# Interface mutations in a minibinder against Aliiroseovarius FlgN

The starting design is a helical minibinder of 82 residues that rests its second and third helices against the FlgN protein of Aliiroseovarius. All structures and outcomes described here are computed, and none has been checked by experiment.

Target sequence: MTDQLTQLAVLAALQHDAAMAALARHNRDIEDLESCISDLRGLLYAAPASGSEDALPLSLASGHYGTWQRWVERELTKLNSDLARARAERDTFVRNARQAFGRKSATDALVCRAKQAKRTQARNRHEQSISQDPPGKNPLFF

Starting binder: MSKKKKRLSKKERKEYRKKRDKLYKKMDKAKNAEEYLNLSAEAIDVFLEQVEKDPEGTPEHSAEFMKKFPKYLDKTFEILSK

Predicted complex (target, then binder):
Amino acid sequence: MTDQLTQLAVLAALQHDAAMAALARHNRDIEDLESCISDLRGLLYAAPASGSEDALPLSLASGHYGTWQRWVERELTKLNSDLARARAERDTFVRNARQAFGRKSATDALVCRAKQAKRTQARNRHEQSISQDPPGKNPLFF
Amino acid sequence: MSKKKKRLSKKERKEYRKKRDKLYKKMDKAKNAEEYLNLSAEAIDVFLEQVEKDPEGTPEHSAEFMKKFPKYLDKTFEILSK
């Protein structure tokens, strides 16, 4: 029984490690989306703020800036939607990690209690064996 | 002197056993590793809830759980080891 409970606790620890790794991967995906959005916003604001008209494509000089601006805005809208979805999904990953930790903690406690009960049982059997023996060879108690 | 936790009735123990048996049927039919792992975790959670509500019965609840769960435990370890 104690060996089976130990295997269960090892399984719960592995489940917790997997849930933490999944959360970490999801956090990296969120960070990547945030970086993409930041970079794209930087391109949009830097182009007008730079004042480098000579460096601009001919399409911007010929009045296509509105088309480029609309494309960037659509792309940002999509990325922000993806980010919002990823942030909402993060709550599920966090909840899963918390549940796995609770399971790990509970199974660890069960193993600890089972080991304590086994030690107490072994001590009680030892004490019963001593008390069943005649005291004749233990003169301290006479 | 507090009676904070009462023992589970035979009916309540049967309900926990039925709940786990439903999960085992789903595990036998599981289509992928993720579903199998989620069902495995849920079966453990059902057992842990039973123990929480009846801590004095932990040896009996553990023995009952470990009659069927070892088959699923071994496969779960195999999946997680990959």

The site lies on helical stretches near the beginning and end of the target chain. From binder helix 2, I44, F47 and L48 lie against a surface formed by target L8, L11, R103, A106, T107 and L110, and D45 forms a salt bridge with target R103. Binder helix 3 runs along the target's N-terminal segment, from S62 beside target M1 to L80 beside target L14, and its T58 forms a hydrogen bond with target R113.

Each mutant is built from and compared with the parent, meaning the best design up to that point. Mutations always refer to the binder.

## D45→S/F47→Q

This double mutation is predicted to be severely damaging. In the parent, D45 pairs with target R103, while F47 lies against target L8 and L110. Serine cannot supply the negative charge, and glutamine puts a polar amide against leucines. The mutant has no reliable modelled placement, and either loss could be responsible.

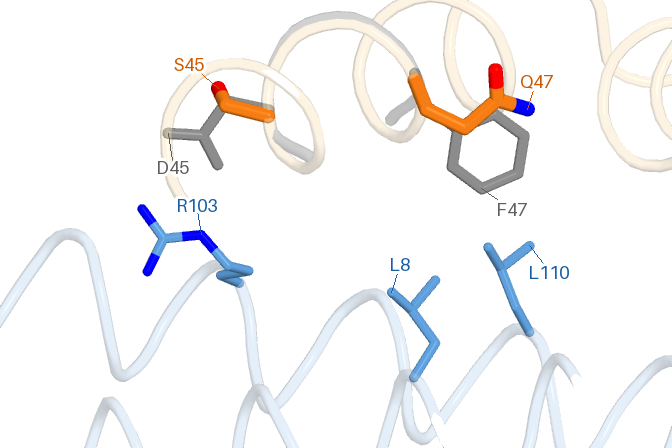
D45→S/F47→Q overlaid on the parent's pose near target L8, R103 and L110, with old side chains gray, new ones orange and target residues blue. These views use one predicted model apiece and draw its polar contacts as dashes; some don't hold up in repeat predictions, and the text doesn't count them.

## A41→K

A41→K is predicted to impair binding greatly. The parent's alanine, on helix 2, only grazes target Q15 and R103. No dependable pose emerges for the mutant, but a long, positive lysine would plausibly crowd this spot and repel the arginine. A residue with little contact may still need to be small.

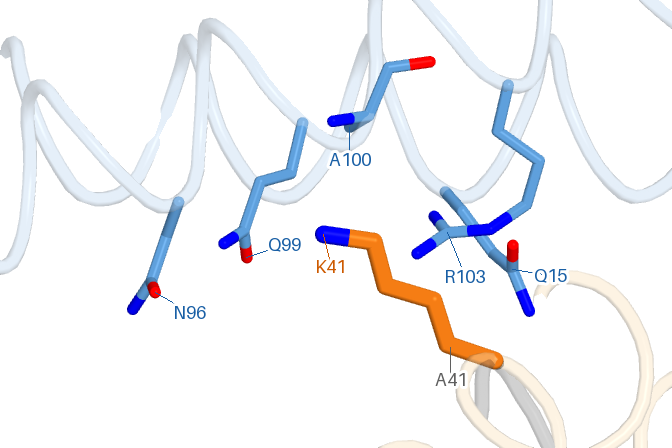
A41→K overlaid on the parent's pose, with target Q15, N96, Q99, A100 and R103.

## M66→K

With lysine at position 66, the binder is predicted to bind more weakly. M66 extends from helix 3 to target Q4 and L8. Lysine is similarly long and flexible, but its charged tip is costly to bury beside a leucine. That explanation is an inference, since the mutant's position on the target is uncertain.

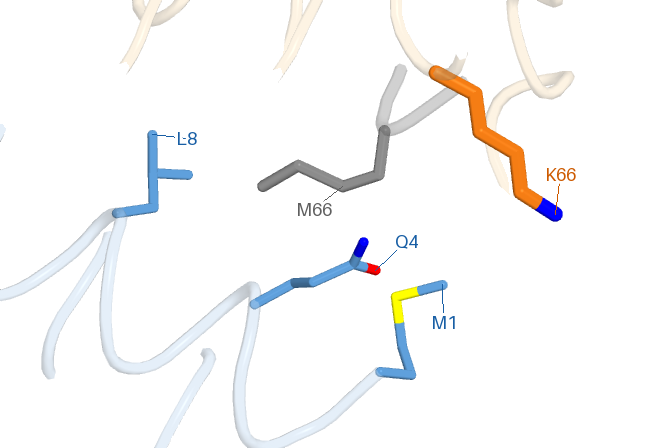
M66→K overlaid on the parent's pose, with target M1, Q4 and L8.

## I44→A/D45→E

The I44→A/D45→E pair is predicted to be damaging. Binder I44 fits against target L8, L11 and R103, and alanine would leave much of that space empty. Glutamate keeps the charge of D45 but carries it farther out, which may misalign the salt bridge to target R103. The mutant does not dock convincingly, and the two effects cannot be separated.

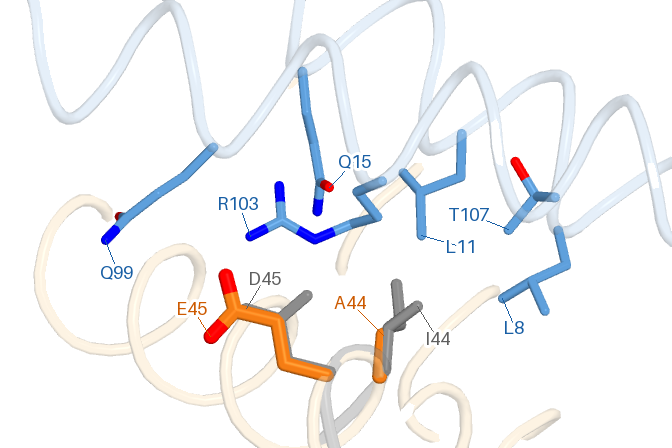
I44→A/D45→E overlaid on the parent's pose, with target L8, L11, Q15, Q99, R103 and T107.

## V51→I

V51→I is predicted to impair binding. The helix 2 valine makes only marginal contact with target L110 and R113, and isoleucine adds a single methylene group. There may be little spare room here, but the mutant's pose is unresolved and the contacts give no clear explanation.

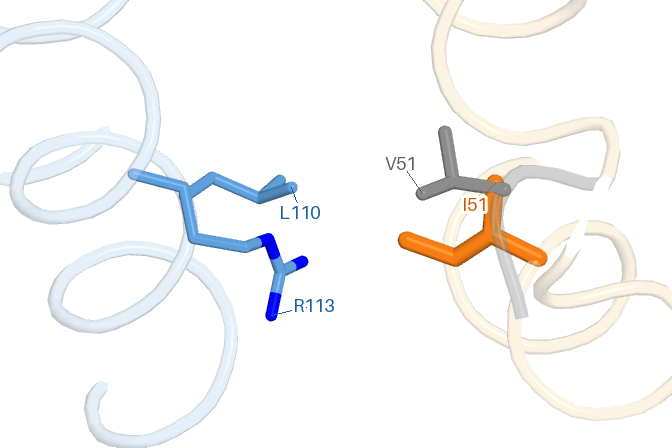
V51→I beside target L110 and R113.

## I44→Y

Weaker binding is predicted for the I44→Y mutant. Tyrosine replaces the compact, branched side chain between target L8, L11 and R103 with a long ring ending in a hydroxyl. Its contacts cannot be assigned with confidence. The likely difficulty is shape, with the space suiting isoleucine better than a larger aromatic group.

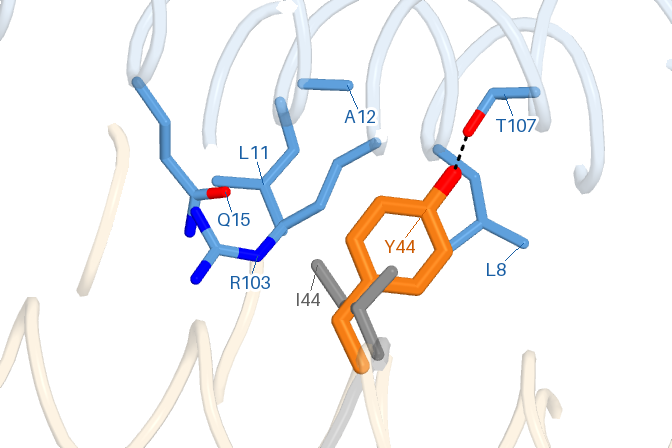
I44→Y with target L8, L11, A12, Q15, R103 and T107.

## L48→M/T76→S

Together, these mutations are predicted to be damaging. In the parent, L48 rests on target R103, A106 and T107, and T76 on target L11. Methionine trades the branched end of leucine for a more flexible chain, and serine lacks the methyl group of threonine. With no trustworthy pose, this mutant alone cannot show which change matters.

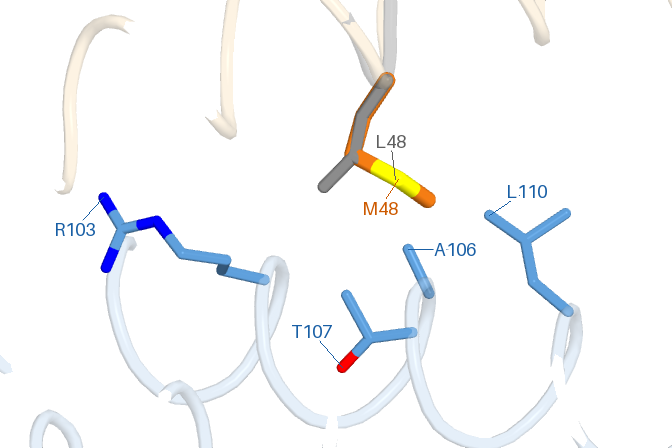
L48→M overlaid on the parent's pose, with target R103, A106, T107 and L110.

## D21→N/P59→D

D21→N/P59→D is predicted to improve binding. Neither original residue has a persistent target contact, and N21, on helix 1, gains none. D59, early in helix 3, forms a new salt bridge with target R113, and the neighboring binder T58 now lies against that arginine.

The new charge pair is the most plausible source of the gain, although the mutations are not tested separately. Both are carried forward in the new parent.

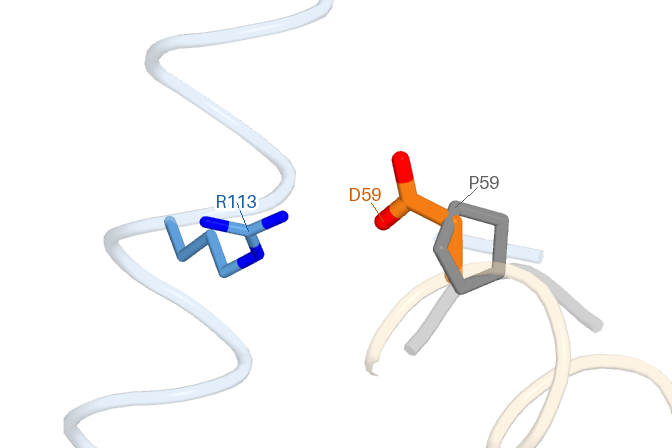
P59→D beside target R113.

## S40→A/S81→K

This pair of mutations is predicted to be advantageous. Binder S40 only brushes target Q15, and A40 has no consistent contact. Position 81 has none before or after the change, so the contacts do not explain the gain.

Alanine and lysine both favor helices more than serine does, which might help steady the binder's fold. The mutant becomes the parent, with both changes retained.

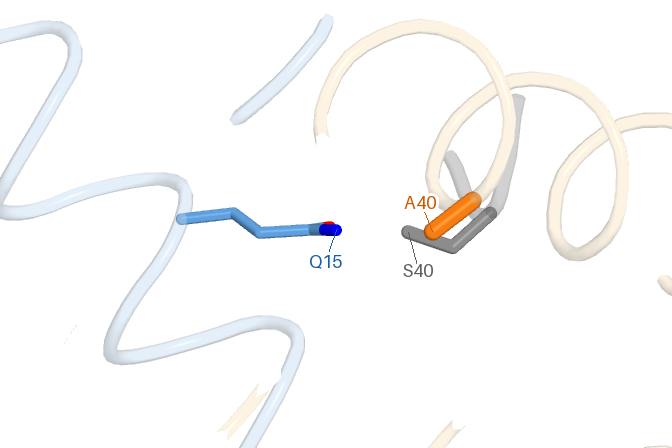
S40→A beside target Q15.

## I44→L/F47→L

The I44→L/F47→L mutant is predicted to bind far more weakly. In the current parent, I44 contacts target L8 and R103, and F47 contacts target L8 and L110. Both replacements are hydrophobic, but one moves the branch point and the other removes an aromatic ring. The mutant lacks a well-defined placement, which suggests that shape matters as well as hydrophobicity at one or both positions.

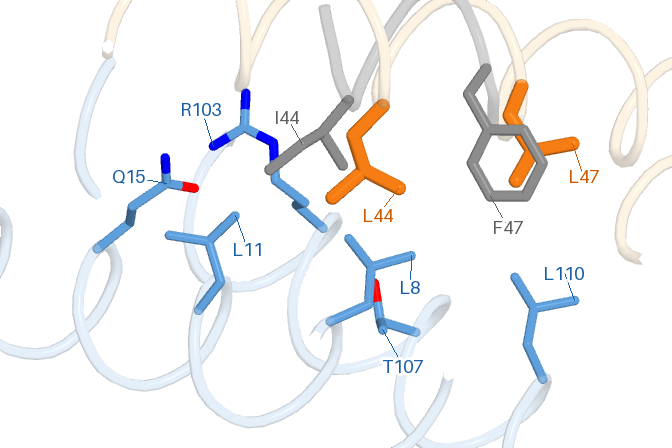
I44→L/F47→L with target L8, L11, Q15, R103, T107 and L110.

## I44→V/A63→W

A large impairment of binding is predicted for I44→V/A63→W. Valine shortens the side chain that meets target L8 and R103. Tryptophan adds considerable bulk on helix 3, where A63 just reaches target M1. Looser packing, crowding or both could be involved, and the modelled complex is too uncertain to distinguish them.

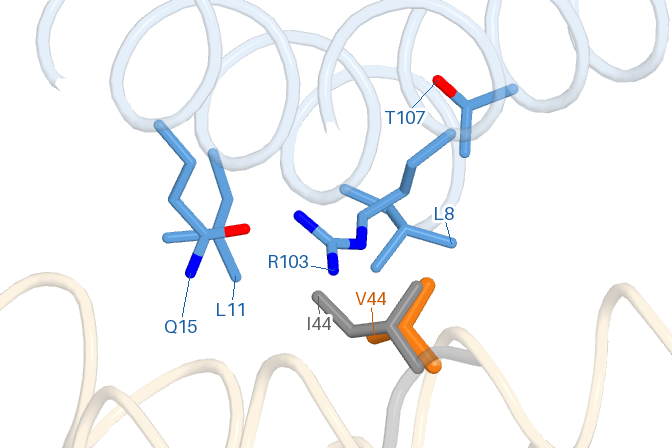
I44→V with target L8, L11, Q15, R103 and T107.

## T76→I/F77→S

These neighboring mutations are predicted to be highly damaging. The ring of binder F77 covers target V10, L11 and L14, and serine would leave much of this nonpolar patch exposed. Isoleucine at position 76 offers more bulk toward target L11, yet the mutant finds no credible pose. Loss of the ring is a likely cause, though isoleucine may also fit poorly.

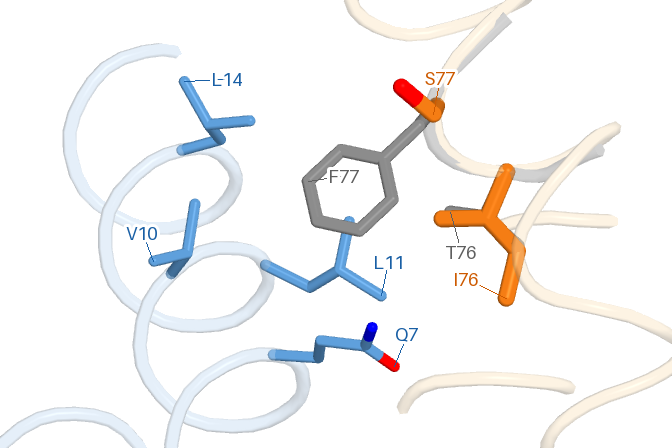
T76→I/F77→S with target Q7, V10, L11 and L14.

## T76→S

On its own, T76→S is predicted to improve binding. Serine keeps the contact that threonine made with target L11, and binder L73 gains a contact with target L8. Removing the methyl group may let helix 3 settle more closely against the target.

The result casts suspicion on L48→M in the earlier L48→M/T76→S mutant, although that mutant had a different parent. S76 is carried forward.

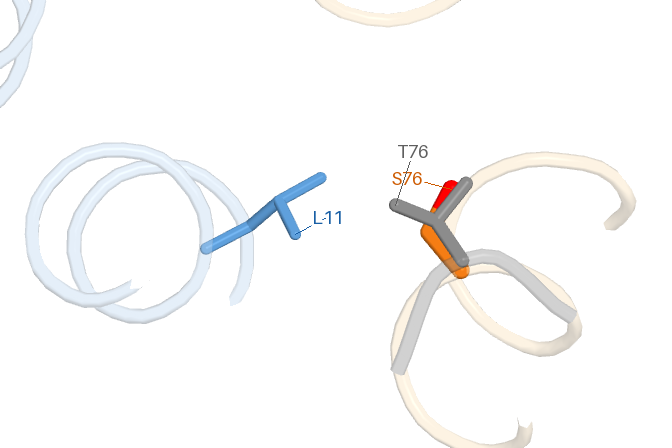
T76→S beside target L11.

## D45→S/A63→M

This combination is predicted to impair binding severely. Serine removes the salt bridge from binder D45 to target R103, while methionine enlarges a residue that only skims target M1. No reliable pose is obtained. Both mutants containing D45→S fare very poorly, consistent with an important charge pair, but each carries a second mutation that could contribute.

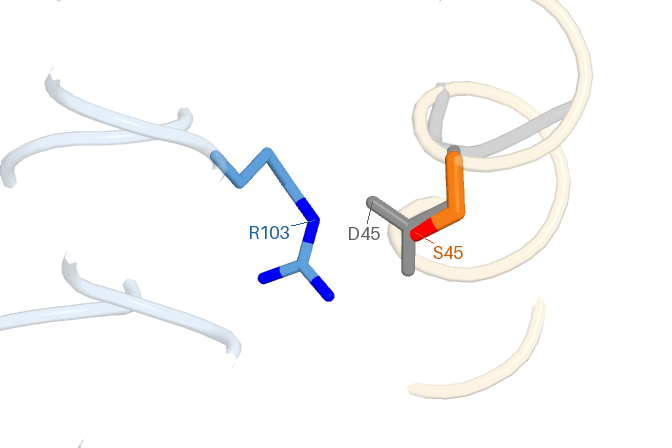
D45→S overlaid on the parent's pose, with target R103.

## I44→V

As a single mutation, I44→V is predicted to be damaging. Valine still contacts target L8 and R103, as isoleucine does, but with one carbon fewer it presumably fills the space less completely.

The penalty is smaller than that of I44→V/A63→W, which suggests that the tryptophan added a cost of its own, though the parents differ by T76→S.

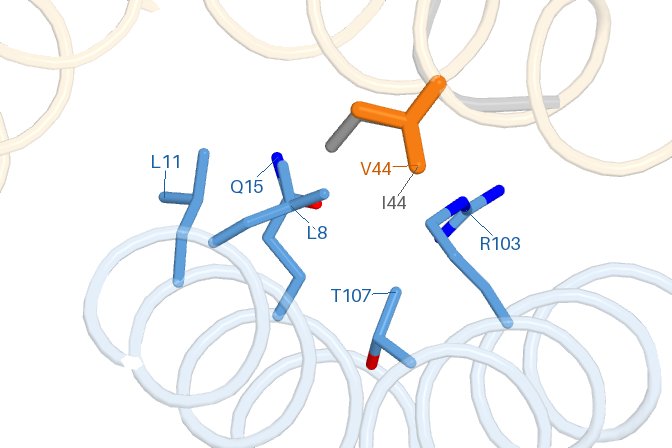
I44→V with target L8, L11, Q15, R103 and T107.

## F69→L/F77→E

The F69→L/F77→E mutant is predicted to bind much more weakly. In the parent, F69 meets target L8, and F77 spans target Q7, V10, L11 and L14. Leucine offers less surface than the first ring, and glutamate replaces the second with a charge facing a mostly nonpolar patch. The mutant cannot be placed with confidence. As with T76→I/F77→S, a polar residue at position 77 is a plausible cause but is not isolated.

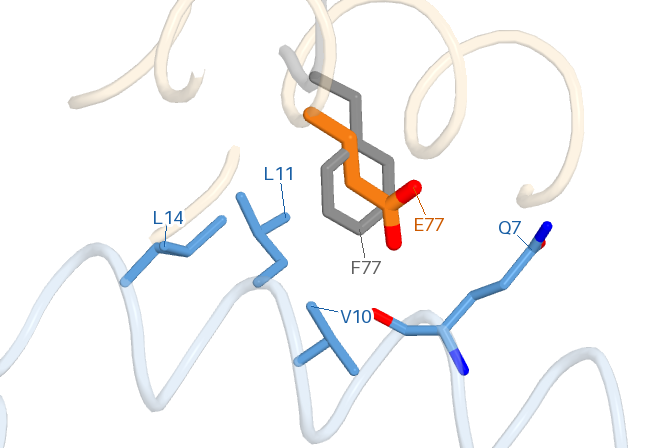
F77→E with target Q7, V10, L11 and L14.

## The final design

The best design carries D21→N/S40→A/P59→D/T76→S/S81→K. It is predicted to bind much more tightly than the starting design, and its interface is modelled with confidence.

Final binder: MSKKKKRLSKKERKEYRKKRNKLYKKMDKAKNAEEYLNLAAEAIDVFLEQVEKDPEGTDEHSAEFMKKFPKYLDKSFEILKK

The large hydrophobic residues of the original interface are all retained. In the final model, binder L37 and A41 also form backbone-mediated hydrogen bonds with target Q15 and R103, respectively.

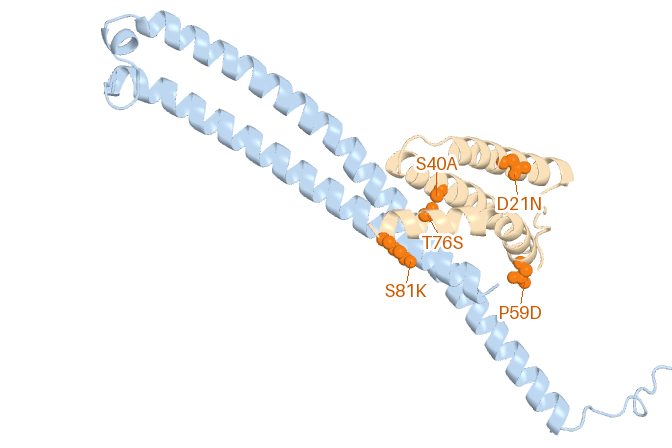
The final complex, with the target pale blue, the binder pale orange and side chains that differ from the start shown as orange spheres.

## What this target wants from a binder

The predictions favor closely fitted hydrophobic side chains around target L8, supplied by binder I44, F47, F65, M66, F69 and L73. Isoleucine is preferred at position 44 over both the smaller valine and the larger tyrosine, and methionine at position 66 over lysine. Binder F77 and L80 cover the patch around target L14, while L48 rests against target R103, A106 and T107. The case for keeping F47, L48, F69 and F77 comes from contacts and double mutants, so it is less direct.

Acidic residues are favored opposite the target's arginines, with binder D45 facing R103 and D59 facing R113. Small side chains suit the remaining close approaches: alanine at binder position 41, valine rather than isoleucine at 51, serine at 76 and probably alanine at 63.

The predictions argue against placing a lysine near target R103, giving up the D45 salt bridge, setting polar or charged groups against the leucine-rich surface, and adding bulk where the binder only grazes the target.